# Mutating a nanobody against holo-[acyl-carrier-protein] synthase

The target, bacterial holo-[acyl-carrier-protein] synthase: MIVGMGIDIVEVARVEALWRENPEAFTRRAFTDIEITYCTGRERPAQHLAARFAVKEAALKALGTGWAQGLGLRDVEVLRDEAGKPSLRLLGAAKTRADALGVTATHVSLSHTEHYACATVILEVR

The starting nanobody: QVQLVESGGGLVQPGGSLRLSCAASGSTISFYAMGWYRQAPGEQRESVASMNFLGGTRYADSVKGRFTISRDNAKNTVALQMNSLKPEDTAVYYCHAQDHDGTRSSNYWGQGTQVTVSS

Predicted starting complex, target first:
Amino acid sequence: MIVGMGIDIVEVARVEALWRENPEAFTRRAFTDIEITYCTGRERPAQHLAARFAVKEAALKALGTGWAQGLGLRDVEVLRDEAGKPSLRLLGAAKTRADALGVTATHVSLSHTEHYACATVILEVR
Amino acid sequence: QVQLVESGGGLVQPGGSLRLSCAASGSTISFYAMGWYRQAPGEQRESVASMNFLGGTRYADSVKGRFTISRDNAKNTVALQMNSLKPEDTAVYYCHAQDHDGTRSSNYWGQGTQVTVSS
Repeated sequence: MIVGMGIDIVEVARVEALWRENPEAFTRRAFTDIEITYCTGRERPAQHLAARFAVKEAALKALGTGWAQGLGLRDVEVLRDEAGKPSLRLLGAAKTRADALGVTATHVSLSHTEHYACATVILEVR
Repeated sequence: QVQLVESGGGLVQPGGSLRLSCAASGSTISFYAMGWYRQAPGEQRESVASMNFLGGTRYADSVKGRFTISRDNAKNTVALQMNSLKPEDTAVYYCHAQDHDGTRSSNYWGQGTQVTVSS
């Protein structure tokens, strides 16, 4: 049973501009060390950062809380499984919210072009 | 620490428009999630509109198509343009800022500005 769904679209140029302006402030507010290590190891880091930002926003929308008290972008971590497929790890307040909803499975899909990244997140109770 | 001061509330007829403004001081809002909440007497405070620090927006279903949130980082302000106002939009409107800096989460609220939609 689907209990939440979210989608988000992010402009790559805005991500690149903020990241270049103050990379430490930007990364500290939005990304975990695992995510930064992965994205900055890619040829075009801003596209990958934008995609992960879109996943985080989509996940928070799916949990049914806007910028709800205590939920931050770092509470949603984007990982890769053994086949390289994106997956989610929910941490902190996001995990607590998901557990309260009875979430047992998460699904994510993301894509990007040079200019935009988008992501969808589906939360299930199986 | 950031301080938030709302302005632009008032009395307006149904179908009218108002523009709320929120002036931030003490810190820049460039990396803050900004938003507007409202609370009518006897009701819970509810989210109306929000904008993440990359400019992505969210709106309550009841205001989609009528309200627009915007920010101006150079002026350190956030605005809410409210069109096609209805009596059910009557509430105190609060500016909200949230900063998740590393593991720390901080929330800041303005004092609120009254919006009354009545003939």

Residues are numbered sequentially along each chain, not by an antibody scheme. Every structure here is modelled, and every binding outcome is predicted from those models rather than measured.

The target's site includes a hydrophobic patch (Val15, Leu18, Phe26, Phe53, Leu73), charged helical residues (Arg14, Arg28, Arg29, Glu57, Lys61, Arg74) and a loop from Trp67 to Gly72. Each variant is compared with the template, meaning the best design so far. Mutated positions always belong to the binder.

## Gly55→Lys, Asp99→Ser and Asp101→Asn

Q: Assume these mutations are introduced together. Is binding predicted to drop or rise?

A: It is predicted to drop, so the template stays. Lys55 in CDR2 rests against target Arg14, but in CDR3, position 99 loses its salt bridge to target Arg29, and position 101 loses those to Arg28 and Arg29. Removing acids from this basic surface probably hurts, though no single mutation can be blamed.

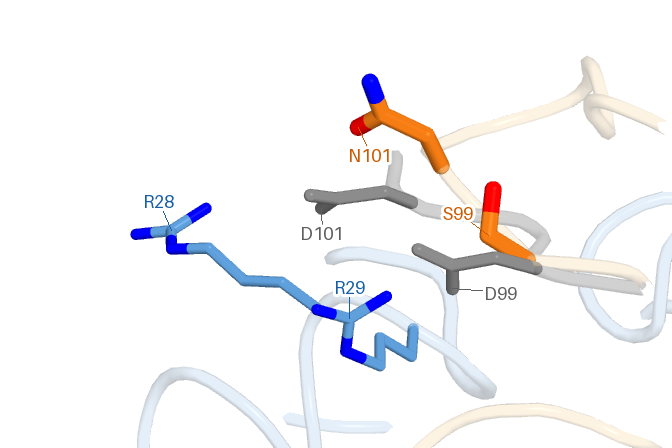
Asp99→Ser and Asp101→Asn beside target Arg28 and Arg29, with old side chains gray, new ones orange and target residues blue. These views use one predicted model apiece and draw its polar contacts as dashes; the text counts only contacts that most of the models share.

## Phe31→Trp

Q: Is this variant a weaker or stronger partner for the target?

A: Stronger, the model suggests, and it becomes the template. In CDR1, Trp31 meets the same target residues as phenylalanine: Leu18, Asn22, Ala25, Phe26 and Arg29. Its larger ring system probably fills this partly hydrophobic site more completely.

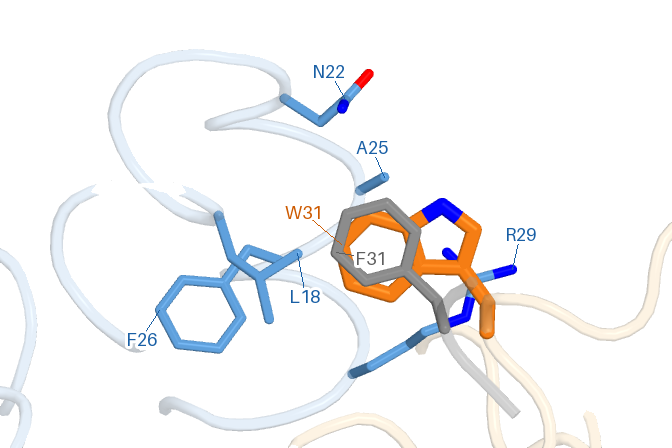
Phe31→Trp among target Leu18, Asn22, Ala25, Phe26 and Arg29.

## Leu54→Asn, Gly55→Ser and His96→Trp

Q: Does this set improve predicted binding, or is it a liability?

A: It is a large predicted liability and is discarded. In the template, Leu54 in CDR2 lies against target Arg14, Val15, Leu18 and Phe53, while His96 in CDR3 touches Ala68. The variant has no reliable modelled placement, so its contacts cannot be read. Polar asparagine may suit the hydrophobic patch poorly, but the other mutations could also be responsible.

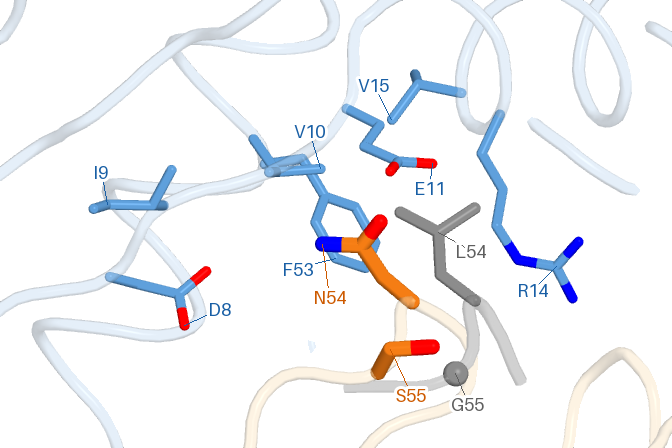
Leu54→Asn and Gly55→Ser near target Val10, Arg14, Val15 and Phe53.

## Met34→Asp, Gly35→Tyr and Leu54→Met

Q: Do these mutations favour or disfavour binding?

A: They strongly disfavour predicted binding, and none is kept. Met54 retains most of leucine's contacts but loses target Val15. In CDR1, position 34 has no lasting target contact either way, and Tyr35 only grazes target Leu71. Neighbouring binder residues lose contact with target Trp67 and Ala68. Position 34 usually faces a nanobody's core, so a charge there might disturb the fold.

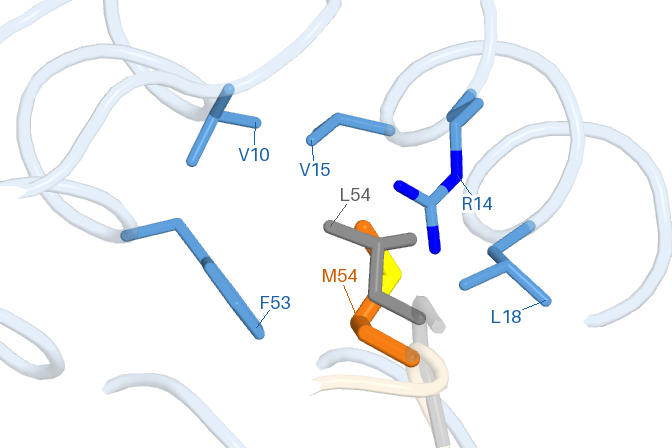
Leu54→Met beside target Arg14, Val15, Leu18 and Phe53.

## Arg58→Glu

Q: Does this variant bind more tightly or more loosely than the template?

A: More loosely, by prediction, so the template stands. Arg58 in CDR2 forms a salt bridge with target Glu57 and a hydrogen bond to the Thr65 backbone. Glu58 pairs with target Lys61 instead, but sits near the negative Asp8. Leaving Glu57 without its partner may contribute to the loss.

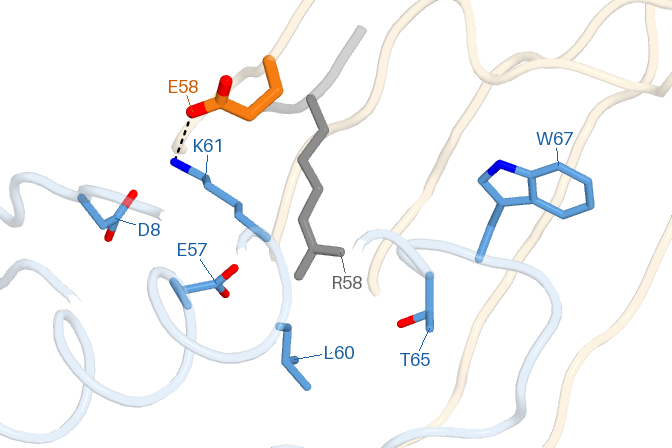
Arg58→Glu near target Asp8, Glu57, Lys61 and Thr65.

## Gly102→Gln

Q: Does binding get worse or better with this variant?

A: Worse, according to the model, so glycine stays. Gly102 in CDR3 makes a backbone-to-backbone hydrogen bond with target Arg28. Gln102 trades this for packing and a hydrogen bond with Arg74, while binder Gln98 and His100 lose contacts with the target loop. A side chain here seems to displace CDR3.

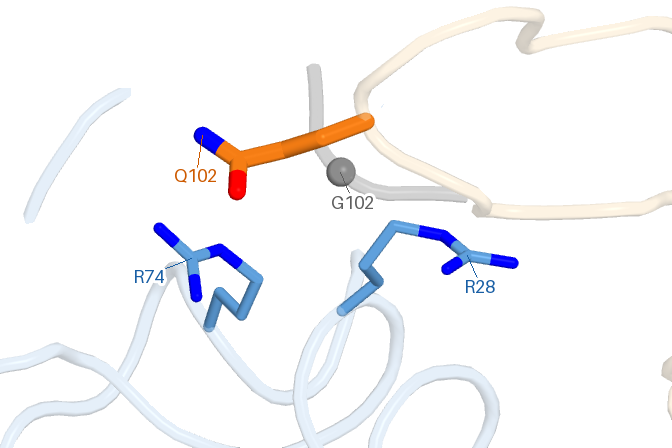
Gly102→Gln with target Arg28 and Arg74.

## Asp99→Ser

Q: Assume this mutation is introduced alone. Is binding predicted to drop or rise?

A: It is predicted to drop sharply, so aspartate stays. The salt bridge to target Arg29 disappears, and Ser99 finds no stable partner. Binder His100 also loses its packing against target Gly70 and Leu71, suggesting that the charge pair helps position CDR3.

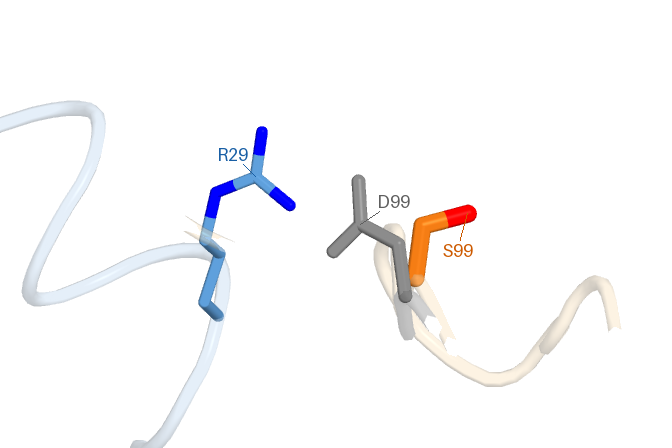
Asp99→Ser beside target Arg29.

## Ala33→Leu

Q: Is this variant a weaker or stronger partner for the target?

A: Stronger in the prediction, making it the new template. Both residues at this CDR1 position touch target Trp67. Leucine probably covers more of the indole ring than alanine's methyl group can.

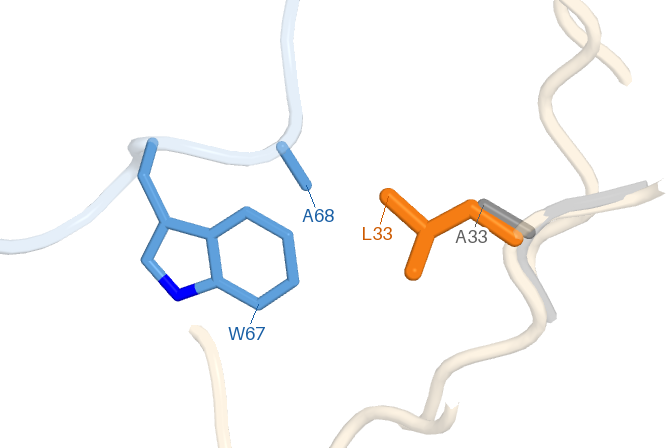
Ala33→Leu beside target Trp67 and Ala68.

## Gly55→Trp

Q: Does this mutation improve predicted binding, or is it a liability?

A: Neither; predicted binding is about level, and the template is unchanged. Glycine only brushes target Arg14, whereas tryptophan rests against it, a common aromatic–arginine pairing. Binder Leu54 loses its backbone hydrogen bond to Arg14, however, which may cancel the gain.

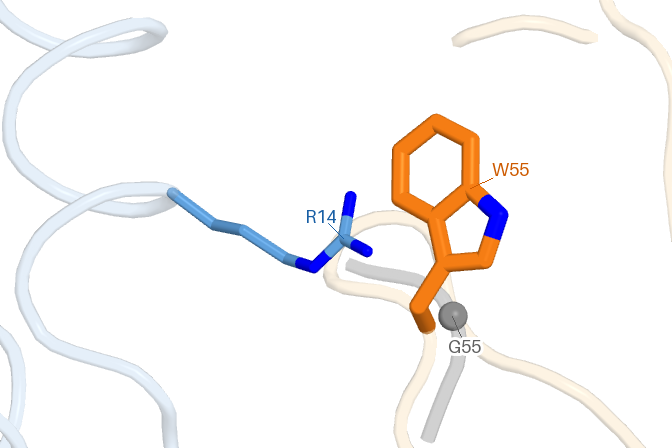
Gly55→Trp beside target Arg14.

## His100→Arg

Q: Does this mutation favour or disfavour binding?

A: It disfavours predicted binding and is set aside. His100 lies along target Gly70, Leu71 and Gly72, hydrogen-bonding to the Leu71 backbone. Arg100 bonds to the Gly70 backbone and forms a salt bridge with Asp75, but leaves Leu71. On this template, the new charge pair apparently fails to repay histidine's fit.

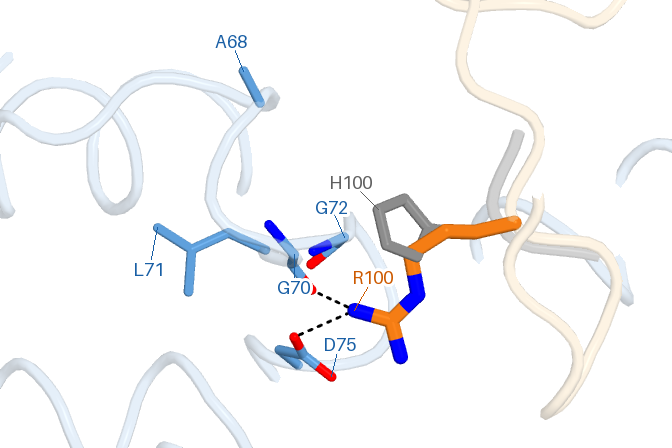
His100→Arg near target Gly70, Leu71, Gly72 and Asp75.

## Leu33→Thr

Q: Does this variant bind more tightly or more loosely than the template?

A: More loosely in the model, so leucine remains. Thr33 no longer holds contact with target Trp67, and binder Arg58 and His100 also lose packing on that loop. Like alanine, threonine is probably too short to cover the ring well.

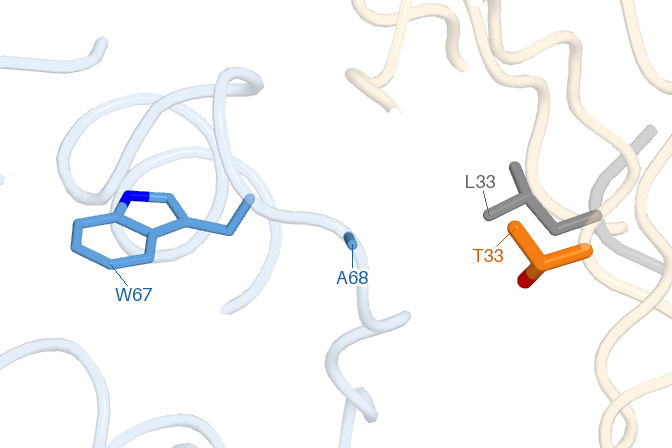
Leu33→Thr beside target Trp67 and Ala68.

## Trp31→Ile

Q: Does binding get worse or better with this variant?

A: Much worse, by prediction, and tryptophan stays. Ile31 keeps only target Arg29, giving up Leu18, Asn22, Ala25 and Phe26. Hydrophobicity alone seems insufficient without an aromatic ring's breadth and reach.

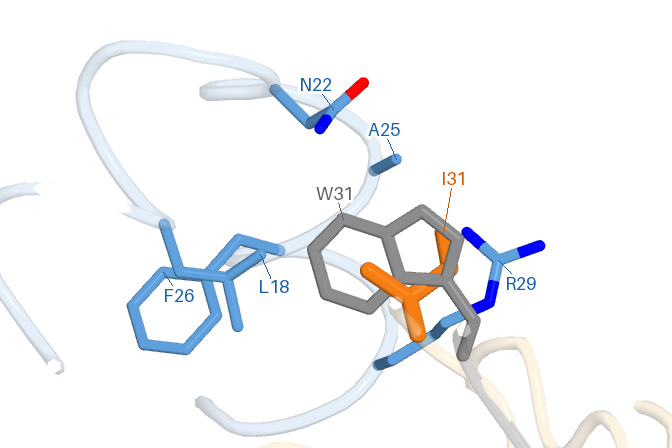
Trp31→Ile among target Leu18, Asn22, Ala25, Phe26 and Arg29.

## Ser50→Val

Q: Assume this mutation is introduced. Is binding predicted to drop or rise?

A: It is predicted to drop, so serine is retained. Both residues at this CDR2 position touch target Trp67, and the contacts do not explain the loss.

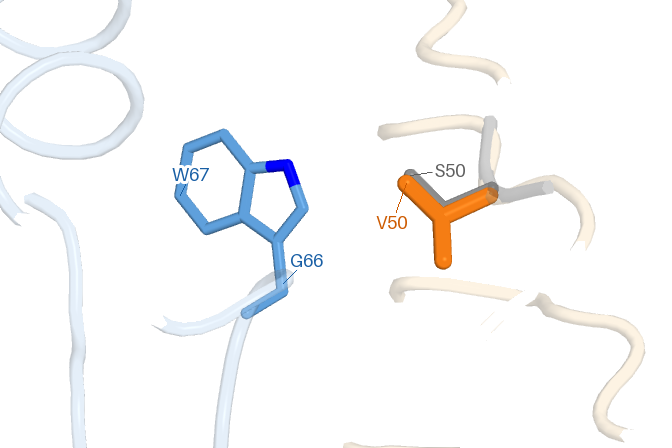
Ser50→Val beside target Gly66 and Trp67.

## Gly55→Trp, Arg58→Glu and His100→Arg

Q: Is this combination a weaker or stronger partner for the target?

A: Stronger, the model indicates, and it becomes the template, although none of these mutations helped alone. Trp55 again rests on target Arg14. Glu58 gives up arginine's contact with target Trp67 and pairs with Lys61, still near Asp8.

Arg100 behaves differently this time. It leaves the target's Gly70–Gly72 stretch, forms a salt bridge with Glu57, touches Leu73 and hydrogen-bonds through its backbone to Arg29. Binder Gly102 gains backbone hydrogen bonds with target Arg29 and Leu73, while binder Asp101 loses its salt bridge to Arg29. Plausibly, removing Arg58 frees Glu57 for Arg100, but the credit belongs to the whole set.

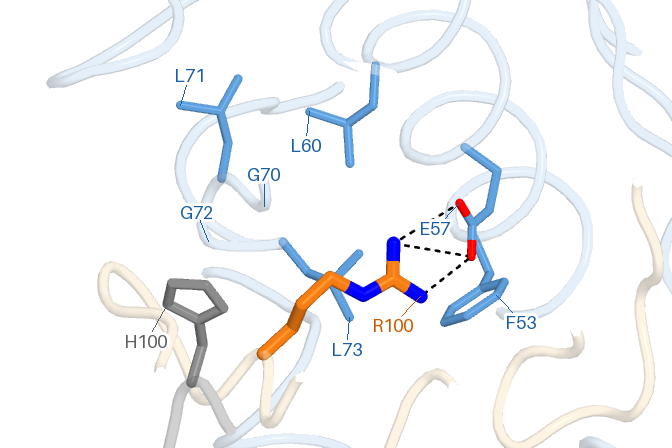
His100→Arg near target Phe53, Glu57, Leu60 and Leu73.

## Ser105→Leu

Q: Does this mutation improve predicted binding, or is it a liability?

A: It is a severe predicted liability, so serine stays. Ser105 in CDR3 hydrogen-bonds to the backbone of target Gly70. Leucine touches Leu71 instead, but has no hydroxyl to make that bond. Binder Tyr37 and Glu58 also lose packing on target Trp67 and Lys61, respectively, suggesting a wider shift.

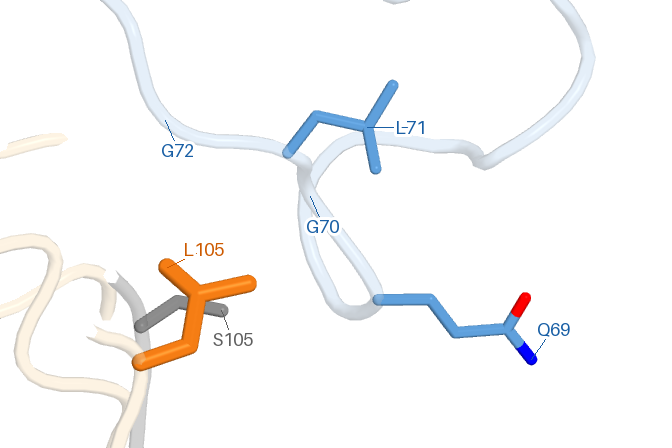
Ser105→Leu beside target Gln69, Gly70, Leu71 and Gly72.

## Gly102→Ala

Q: Does this mutation favour or disfavour binding?

A: It disfavours predicted binding, and the template stands. Gly102 now makes backbone hydrogen bonds with target Arg29, Leu73 and Arg74. Ala102 loses them and merely touches Arg74. As with glutamine, a side chain seems to prevent the close backbone approach.

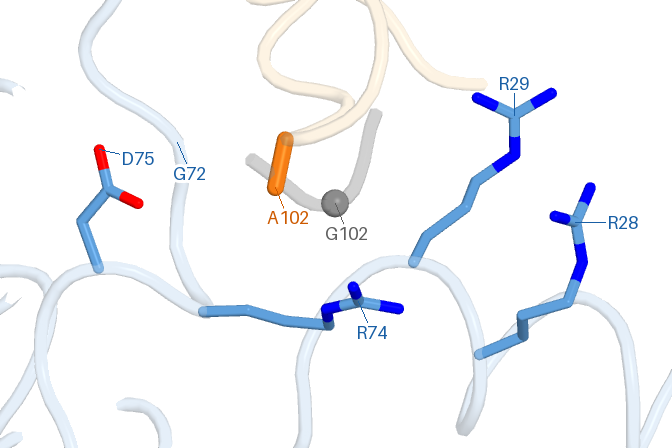
Gly102→Ala near target Arg28, Arg29, Gly72 and Arg74.

## The best design

The final sequence: QVQLVESGGGLVQPGGSLRLSCAASGSTISWYLMGWYRQAPGEQRESVASMNFLWGTEYADSVKGRFTISRDNAKNTVALQMNSLKPEDTAVYYCHAQDRDGTRSSNYWGQGTQVTVSS

It carries Phe31→Trp, Ala33→Leu, Gly55→Trp, Arg58→Glu and His100→Arg. Its interface is modelled with confidence, and its predicted binding is far better than the starting nanobody's.

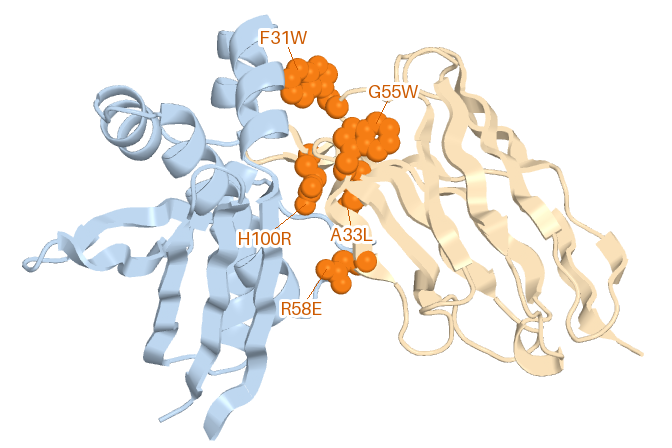
The final complex, with the target pale blue, the binder pale orange and side chains that differ from the start as orange spheres.

## What this target wants

The predictions favour a large aromatic at binder position 31 and leucine at 33, near target Trp67. Binder Phe53 and Leu54 cover the hydrophobic patch, though neither was tested alone. In CDR3, the models favour an acid at 99 for target Arg29, glycine at 102 for backbone hydrogen bonds, and serine at 105 for target Gly70.

Arg100 facing target Glu57 and Glu58 facing target Lys61 are favoured when introduced together with Trp55, but not singly. The predictions argue against shrinking 31 or 33, neutralising 99, adding a side chain at 102, or replacing the serines at 50 and 105 with branched hydrophobic residues.